The starting design was a 73-residue helical minibinder that laid its first two helices across the strands and adjoining loops of a DUF2242 domain-containing protein from Denitratisoma. All structures and binding outcomes described here were computed by a model, and none was measured experimentally.

Target sequence, possibly one domain of the protein: MLPRRLLPLITCCLAAGCAAPSTPLSALSVYPKESFGADTPFEYRIKADSESACEAGRRALLSQGYQVEQKAKALIQGHKAFQPSKEHHTRLEINLVCLAAEPGAVVYANAKQTYFELKASNTSAGLSVTGMGSISMPWIASSENMIKVGEETIADGDFYHRLFALLNRHL

Starting binder: DNDYMKQLFKQFAEVIEEVFEEQQEQEEQDGDQDDDRRDVIRNLIPMFRRMLSRYGNDDDLREEFERFIRRVQ

In silico complex, binder last:
């Protein structure tokens, strides 16, 4: 029989290889997870008119350091750049659409994260020459040196709840 | 509550139309501005689809929506 040293390795392989179960009918059931879609975190009802709602949204995003543009009469777009690590940048874009909905307005929101990775410099000689004092080199990295590696539409309801709470404070 | 949703649909479509018209004007000037406006529309379409997914079984409205989306993409 195999010794104890091989058992941990076999367990790791068996876990990867043993996961091939048949799908039981109970796993195909959708009724327990059907929530009937009653919660729509992407929209927020406001008693103010639609123009006031978008103005509040603009001020809310500005208060958080977003660059804000009014892309249409009823469309506010904000974006903000983050650097979660030395090699990675993330752009967060928020779109607000403010529609008249008697009485008052409704605000629709959609947020998207776009992920960028700093491309290593092709000139290793530049890095080796200035590697100790190259603090100045990282800020020279332009958009040409960043590669988009992915994007994600934010579906997290708590994110939108916090966004609309912020908007409501600026009414 | 079909009238409520139809009114919201009309207003949202008007927002997308406004952006789309500005995109076409920018295409006559500079392609770089075109990409920014096109990205805005690409972000609005999922919002519009999500709004409509809550709307009932009006086949005429659904057909109008799909025709509109093909035009602005």

On binder helix 1, Leu8, Phe12 and Val15 covered a hydrophobic patch formed by target Leu75, Val97, Leu99, Val106 and Tyr108. Helix 2 met the same patch with Leu44, Met47 and Met51. Its early turns faced the target's charged Lys71, Glu93 and Lys112, while its far end reached target Phe42 and Glu43. This design was the first baseline, the best design so far against which a variant was judged.

The first variant was Q11T+F12W. Binder Gln11 had rested on target Leu99 and Ala100, hydrogen bonding to the Ala100 backbone, and binder Phe12 had lain against target Val97, Leu99 and Tyr108. Computed binding went down sharply, and the binder could not be placed reliably. Threonine may have been too short for the hydrogen bond, or tryptophan too bulky for the patch.

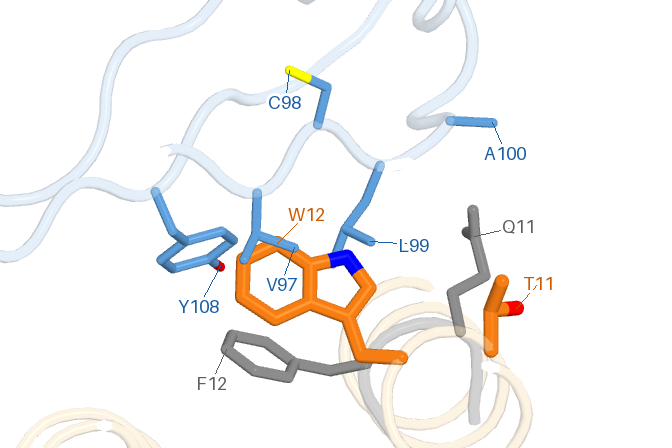
Q11T+F12W overlaid on the baseline pose near target Val97, Leu99, Ala100 and Tyr108, with old side chains gray, new ones orange and target residues blue. In every panel, a dashed line is a polar contact in that particular model; the text counts only contacts that most of the models share.

In E18S+M51F, the binder gave up Glu18, which had touched target Ala72 and hydrogen bonded to the Lys73 backbone, and Met51, which had leaned on target Tyr108. The pair was predicted to diminish binding. Phe51 still met Tyr108, but Ser18 only grazed Ala72. The lost backbone bond was a plausible cause, although the phenylalanine could also have contributed.

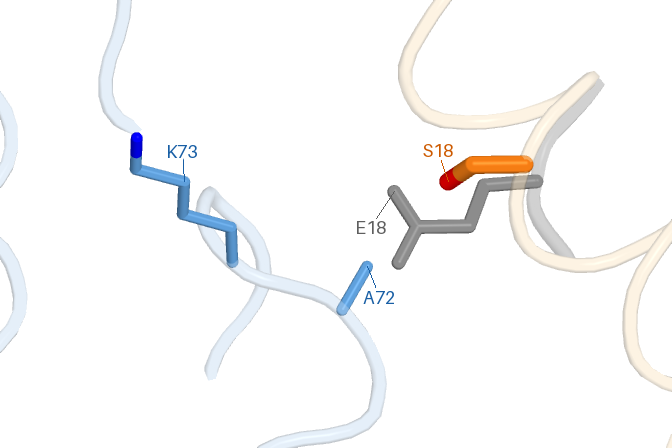
E18S beside target Ala72 and Lys73.

L44E+R50Q replaced binder Leu44, which had sat on target Leu75, and binder Arg50, which had lain against target Phe42. Computed binding fell steeply, leaving no dependable model of the complex. Burying a carboxylate against a hydrophobic surface is costly, so Glu44 was the likelier culprit, though it was not tested alone.

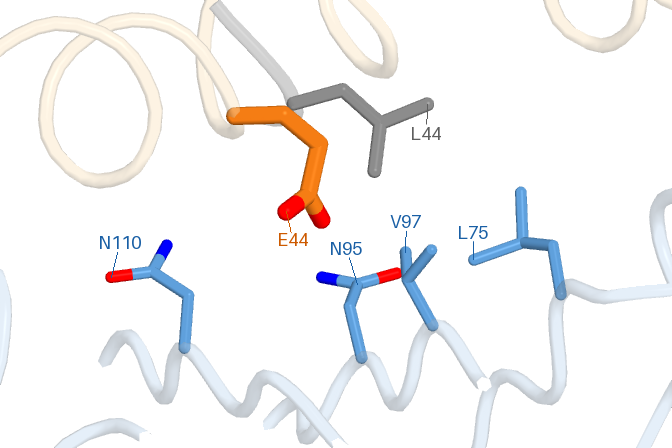
L44E superimposed on the baseline pose, with target Leu75, Asn95, Val97 and Asn110.

Next came L8D+V40T. Binder Leu8 had contacted target Leu99 and Val106, while binder Val40 had only brushed target Lys71, Leu75 and Gln77. Computed binding was essentially unchanged, and the baseline stayed. Both new side chains made only glancing contact. Binder Tyr4 left target Ala101, but binder Met47 reached target Asn95 and binder Arg54 hydrogen bonded to target Tyr108, perhaps offsetting the lost packing.

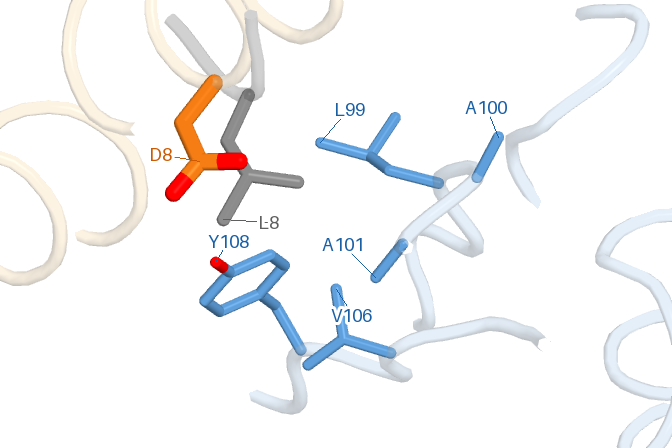
L8D near target Leu99, Val106 and Tyr108.

Q11N+M51Q shortened binder Gln11, the partner of the target's Ala100 backbone, and put a polar amide where binder Met51 had met target Tyr108. The result was a large drop in computed binding, with no trustworthy placement of the binder. As with threonine, a shorter residue 11 may have missed the backbone, though weaker packing at position 51 was also possible.

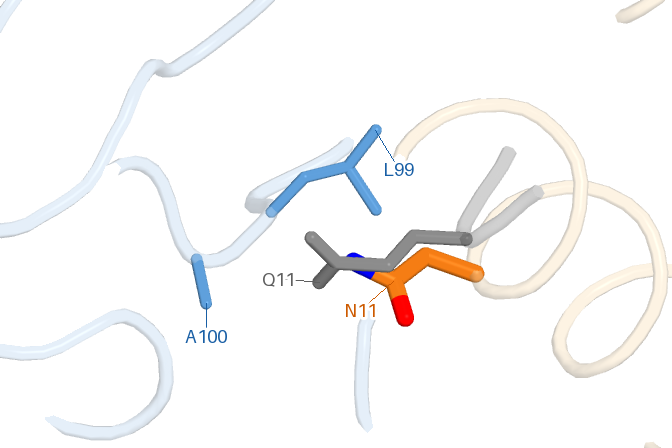
Q11N with target Leu99 and Ala100.

Y4E+N43I altered both contact helices. Binder Tyr4 had hydrogen bonded to target Arg45 and touched Ala101. Binder Asn43 had hydrogen bonded to target Glu93 and Lys112, with a backbone hydrogen bond to Asn110 as well. Computed binding went up, and this variant became the baseline. Glu4 formed a salt bridge with Arg45, and Ile43 settled against Asn110. The charge pair may have helped, as may exchanging asparagine for a nonpolar residue better suited to a helix, but their shares could not be separated.

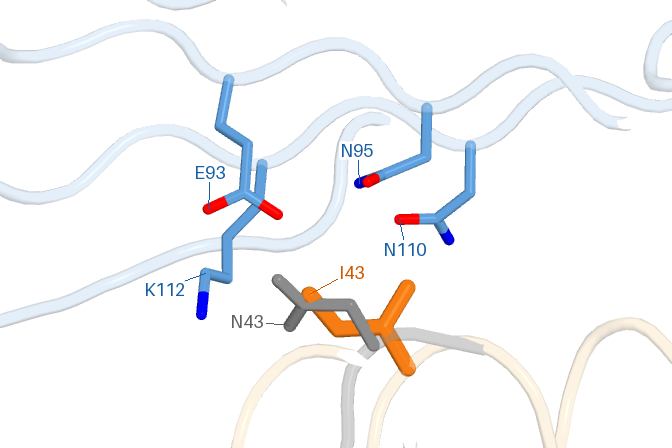
N43I among target Glu93, Asn95, Asn110 and Lys112.

On that baseline, V40A+M47L changed binder Val40, which had skimmed target Leu75 and Gln77, and binder Met47, which had stretched across target Val97, Tyr108, Ala109 and Asn110. These changes were predicted to diminish binding greatly. Ala40 only grazed Gln77, and Leu47 kept Ala109 and Asn110 but lost Val97 and Tyr108. Branched leucine probably could not follow the surface as flexible methionine had, and the smaller residue 40 may have added to the loss.

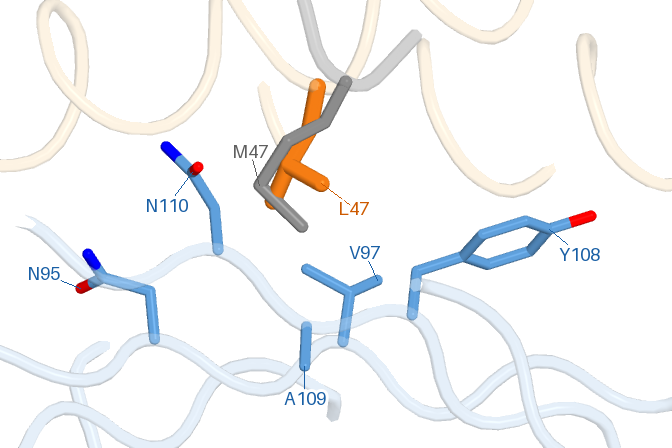
M47L against target Val97, Tyr108, Ala109 and Asn110.

L8N+I43E put polar side chains in place of binder Leu8, which had rested on target Leu99, and binder Ile43, which had rested on target Asn110. Computed binding went down. Asn8 made only faint contacts, while binder Glu43 formed a salt bridge with target Lys112 but came close to the target's Glu93. That repulsion or the lost nonpolar packing may have outweighed gains elsewhere, including a hydrogen bond from binder Arg50 to Asn110.

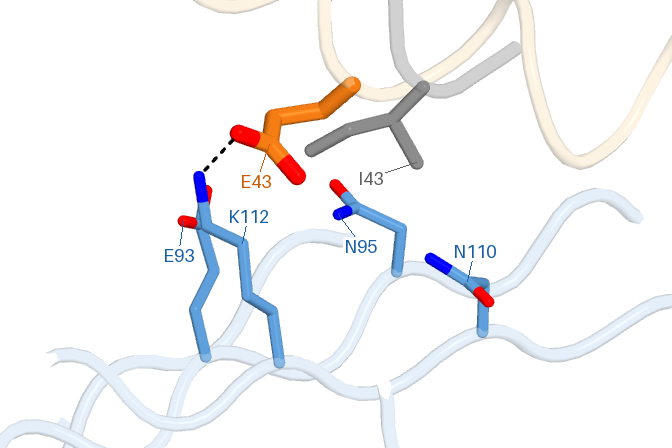
I43E with target Glu93, Asn110 and Lys112.

With R50L+M51L, leucines replaced binder Arg50 and Met51, which had covered target Phe42 and Tyr108 respectively. This lowered computed binding. Leu50 kept Phe42 and added target Thr40, but Leu51 scarcely reached Tyr108. Looser packing on that ring was a reasonable explanation, though removing the arginine may also have mattered.

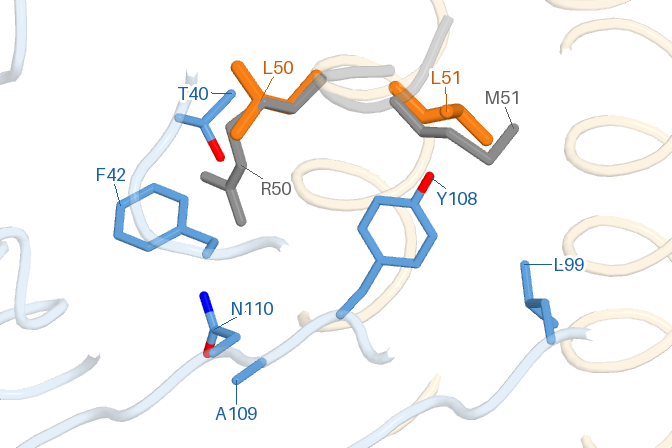
R50L+M51L near target Thr40, Phe42 and Tyr108.

V40L+L44V enlarged binder residue 40, previously at the fringe of target Leu75 and Gln77, and shrank residue 44, which had pressed on Leu75. Computed binding went down by a wide margin. Leu40 gained target Lys71, whereas Val44 nearly lost Leu75. Together with the earlier glutamate variant, this suggested that position 44 needed a hydrophobic side chain with leucine's reach.

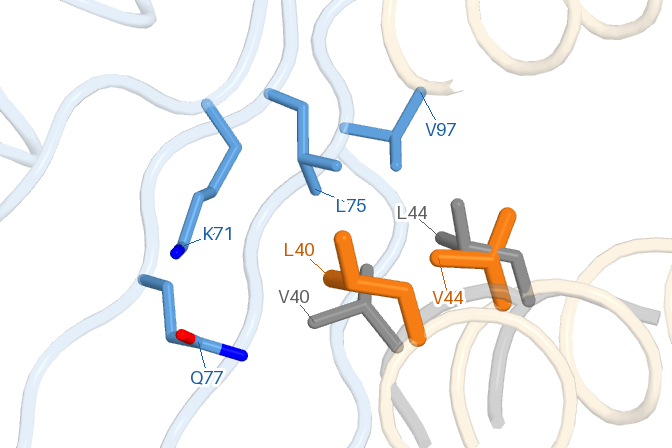
V40L+L44V beside target Lys71, Leu75, Gln77 and Val97.

L8I+E22W changed binder Leu8, the neighbor of target Leu99, and binder Glu22, which had lightly touched target Lys71. A steep fall in computed binding followed. Ile8 lay against target Tyr108 instead, and Trp22 merely brushed target Gln70 and Lys71. These contacts did not explain so large a loss, especially as an aspartate at position 8 had been tolerated.

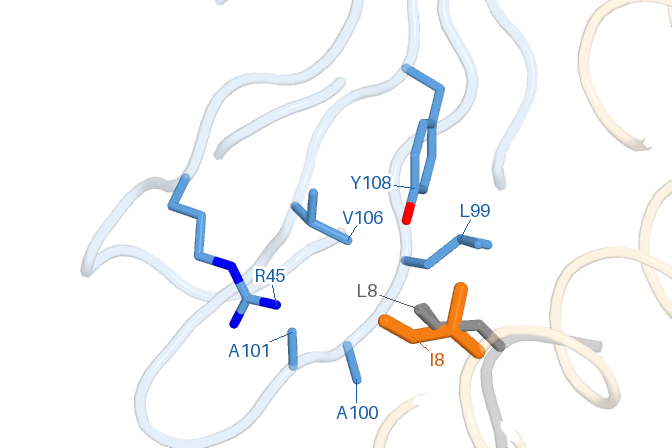
L8I among target Leu99, Val106 and Tyr108.

I43S+R50Y exchanged the binder's Ile43, which had touched target Asn110, and its Arg50, which had touched target Phe42. The combination was predicted to diminish binding severely. Ser43 hydrogen bonded to target Asn95. Tyr50 met target Thr40, Glu43 and Tyr108, hydrogen bonding to that glutamate, but did not hold Phe42. The new polar bonds apparently failed to repay the packing given up.

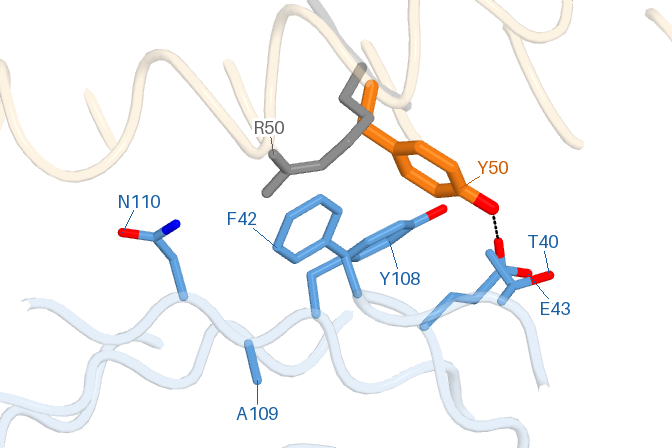
R50Y with target Thr40, Phe42, Glu43 and Tyr108.

V19L+I43S again removed the binder isoleucine from target Asn110, this time also enlarging binder Val19, which had skirted target Lys71, Ala72 and Leu75. Computed binding declined. Leu19 fitted more closely against those residues, and Ser43 again bonded to target Asn95. Because the loss came despite added contacts here and elsewhere, the serine shared with the previous variant was the likelier cause.

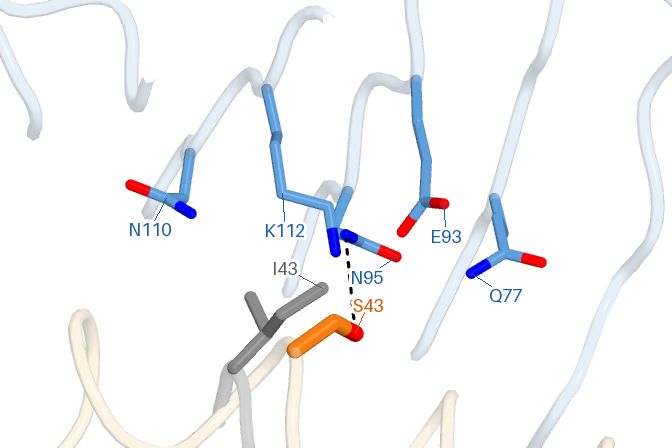
I43S near target Glu93, Asn95 and Asn110.

E22K+I43E reversed the charge of binder Glu22, at the edge of target Lys71, and placed an acid where binder Ile43 had met target Asn110. Binding was predicted to go down. Lys22 stayed marginal, while binder Glu43 hydrogen bonded to Asn110 and paired with target Lys112. Every variant that replaced Ile43 with a polar residue had fared worse, perhaps because stripping water from such groups cost more than their bonds returned.

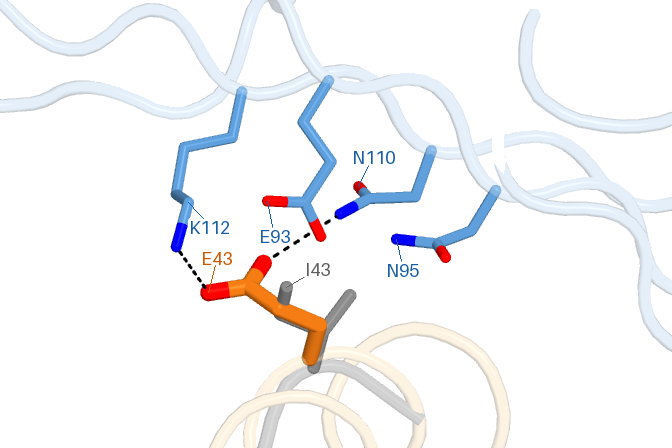
I43E beside target Glu93, Asn95, Asn110 and Lys112.

V40L+R50Y combined changes at binder Val40, loosely adjoining target Leu75 and Gln77, and binder Arg50, lying on target Phe42. Computed binding held about level, so neither was adopted. Leu40 contacted target Lys71 and Leu75, Tyr50 contacted target Phe42 and Tyr108, and binder Tyr55 gained a hydrogen bond to target Arg45. The earlier large losses involving these changes therefore probably owed much to their partners, L44V and I43S.

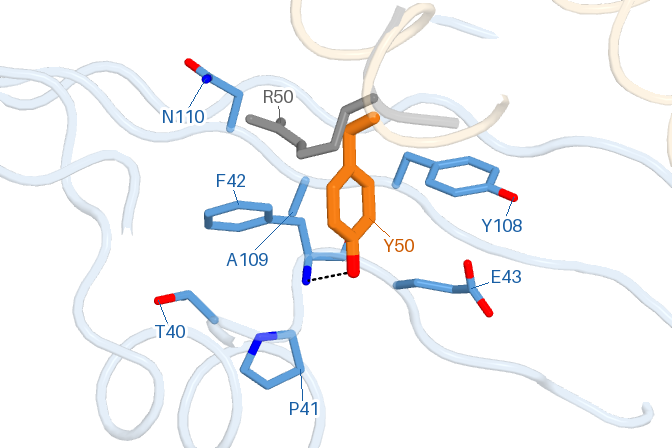
R50Y against target Phe42 and Tyr108.

V40L+F65S paired the same change at binder Val40, near target Leu75 and Gln77, with one at Phe65 on binder helix 3, which had made no lasting target contact. It was predicted to boost binding and became the baseline. Leu40 again lay against target Lys71 and Leu75, while Ser65 remained off the interface. Fuller packing at position 40 may have helped, but the same contacts had brought no net gain alongside Tyr50, and an indirect effect of Ser65 could not be excluded.

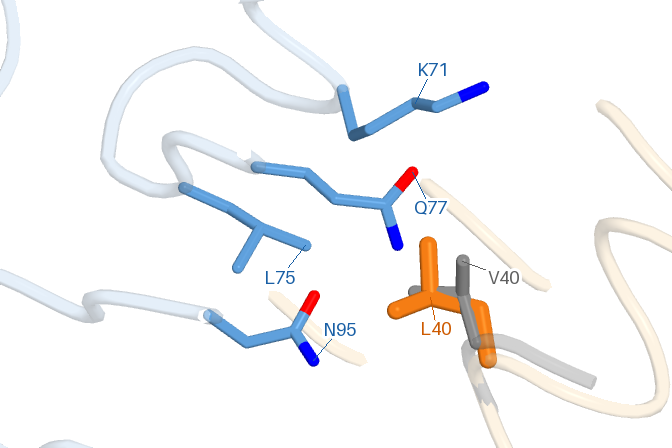
V40L with target Lys71, Leu75, Gln77 and Asn95.

The best design overall was Y4E+V40L+N43I+F65S, which had higher computed binding than the start and a confidently modelled interface.

Final binder: DNDEMKQLFKQFAEVIEEVFEEQQEQEEQDGDQDDDRRDLIRILIPMFRRMLSRYGNDDDLREESERFIRRVQ

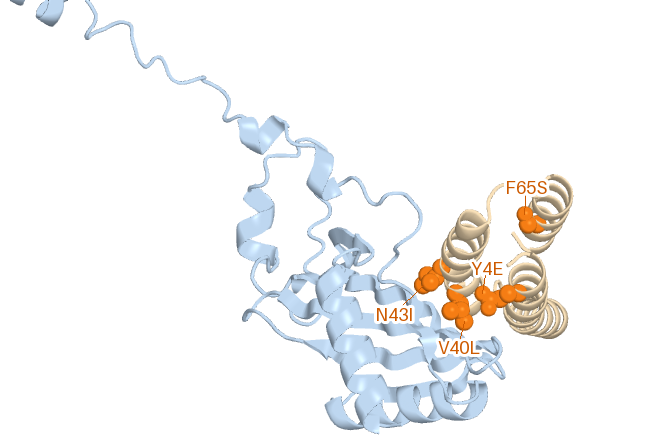
The final complex, with the target pale blue, the binder pale orange and side chains that differ from the start as orange spheres.

The predictions favored a binder that covered the target's hydrophobic strands with closely fitting side chains: Phe12 on target Val97, Leu99 and Tyr108, Val15 and Leu44 on target Leu75, and flexible Met47 and Met51 on target Tyr108. Around this core, binder Gln11 and Glu18 were long enough to hydrogen bond to the target's loop backbone, binder Arg50 covered target Phe42, and binder Arg54 paired with target Glu43. Gains came with an acid at binder position 4 facing target Arg45, isoleucine at 43 on target Asn110, and leucine at 40 against target Lys71 and Leu75.

The predictions disfavored shortening binder residues 11 or 18, putting a charged or smaller residue at 44, replacing either interface methionine, and trading Ile43 for serine or glutamate, even when new hydrogen bonds or salt bridges appeared. Since all changes came in pairs, each preference remained an inference, but together they favored keeping the nonpolar core intact and matching charges at its rim.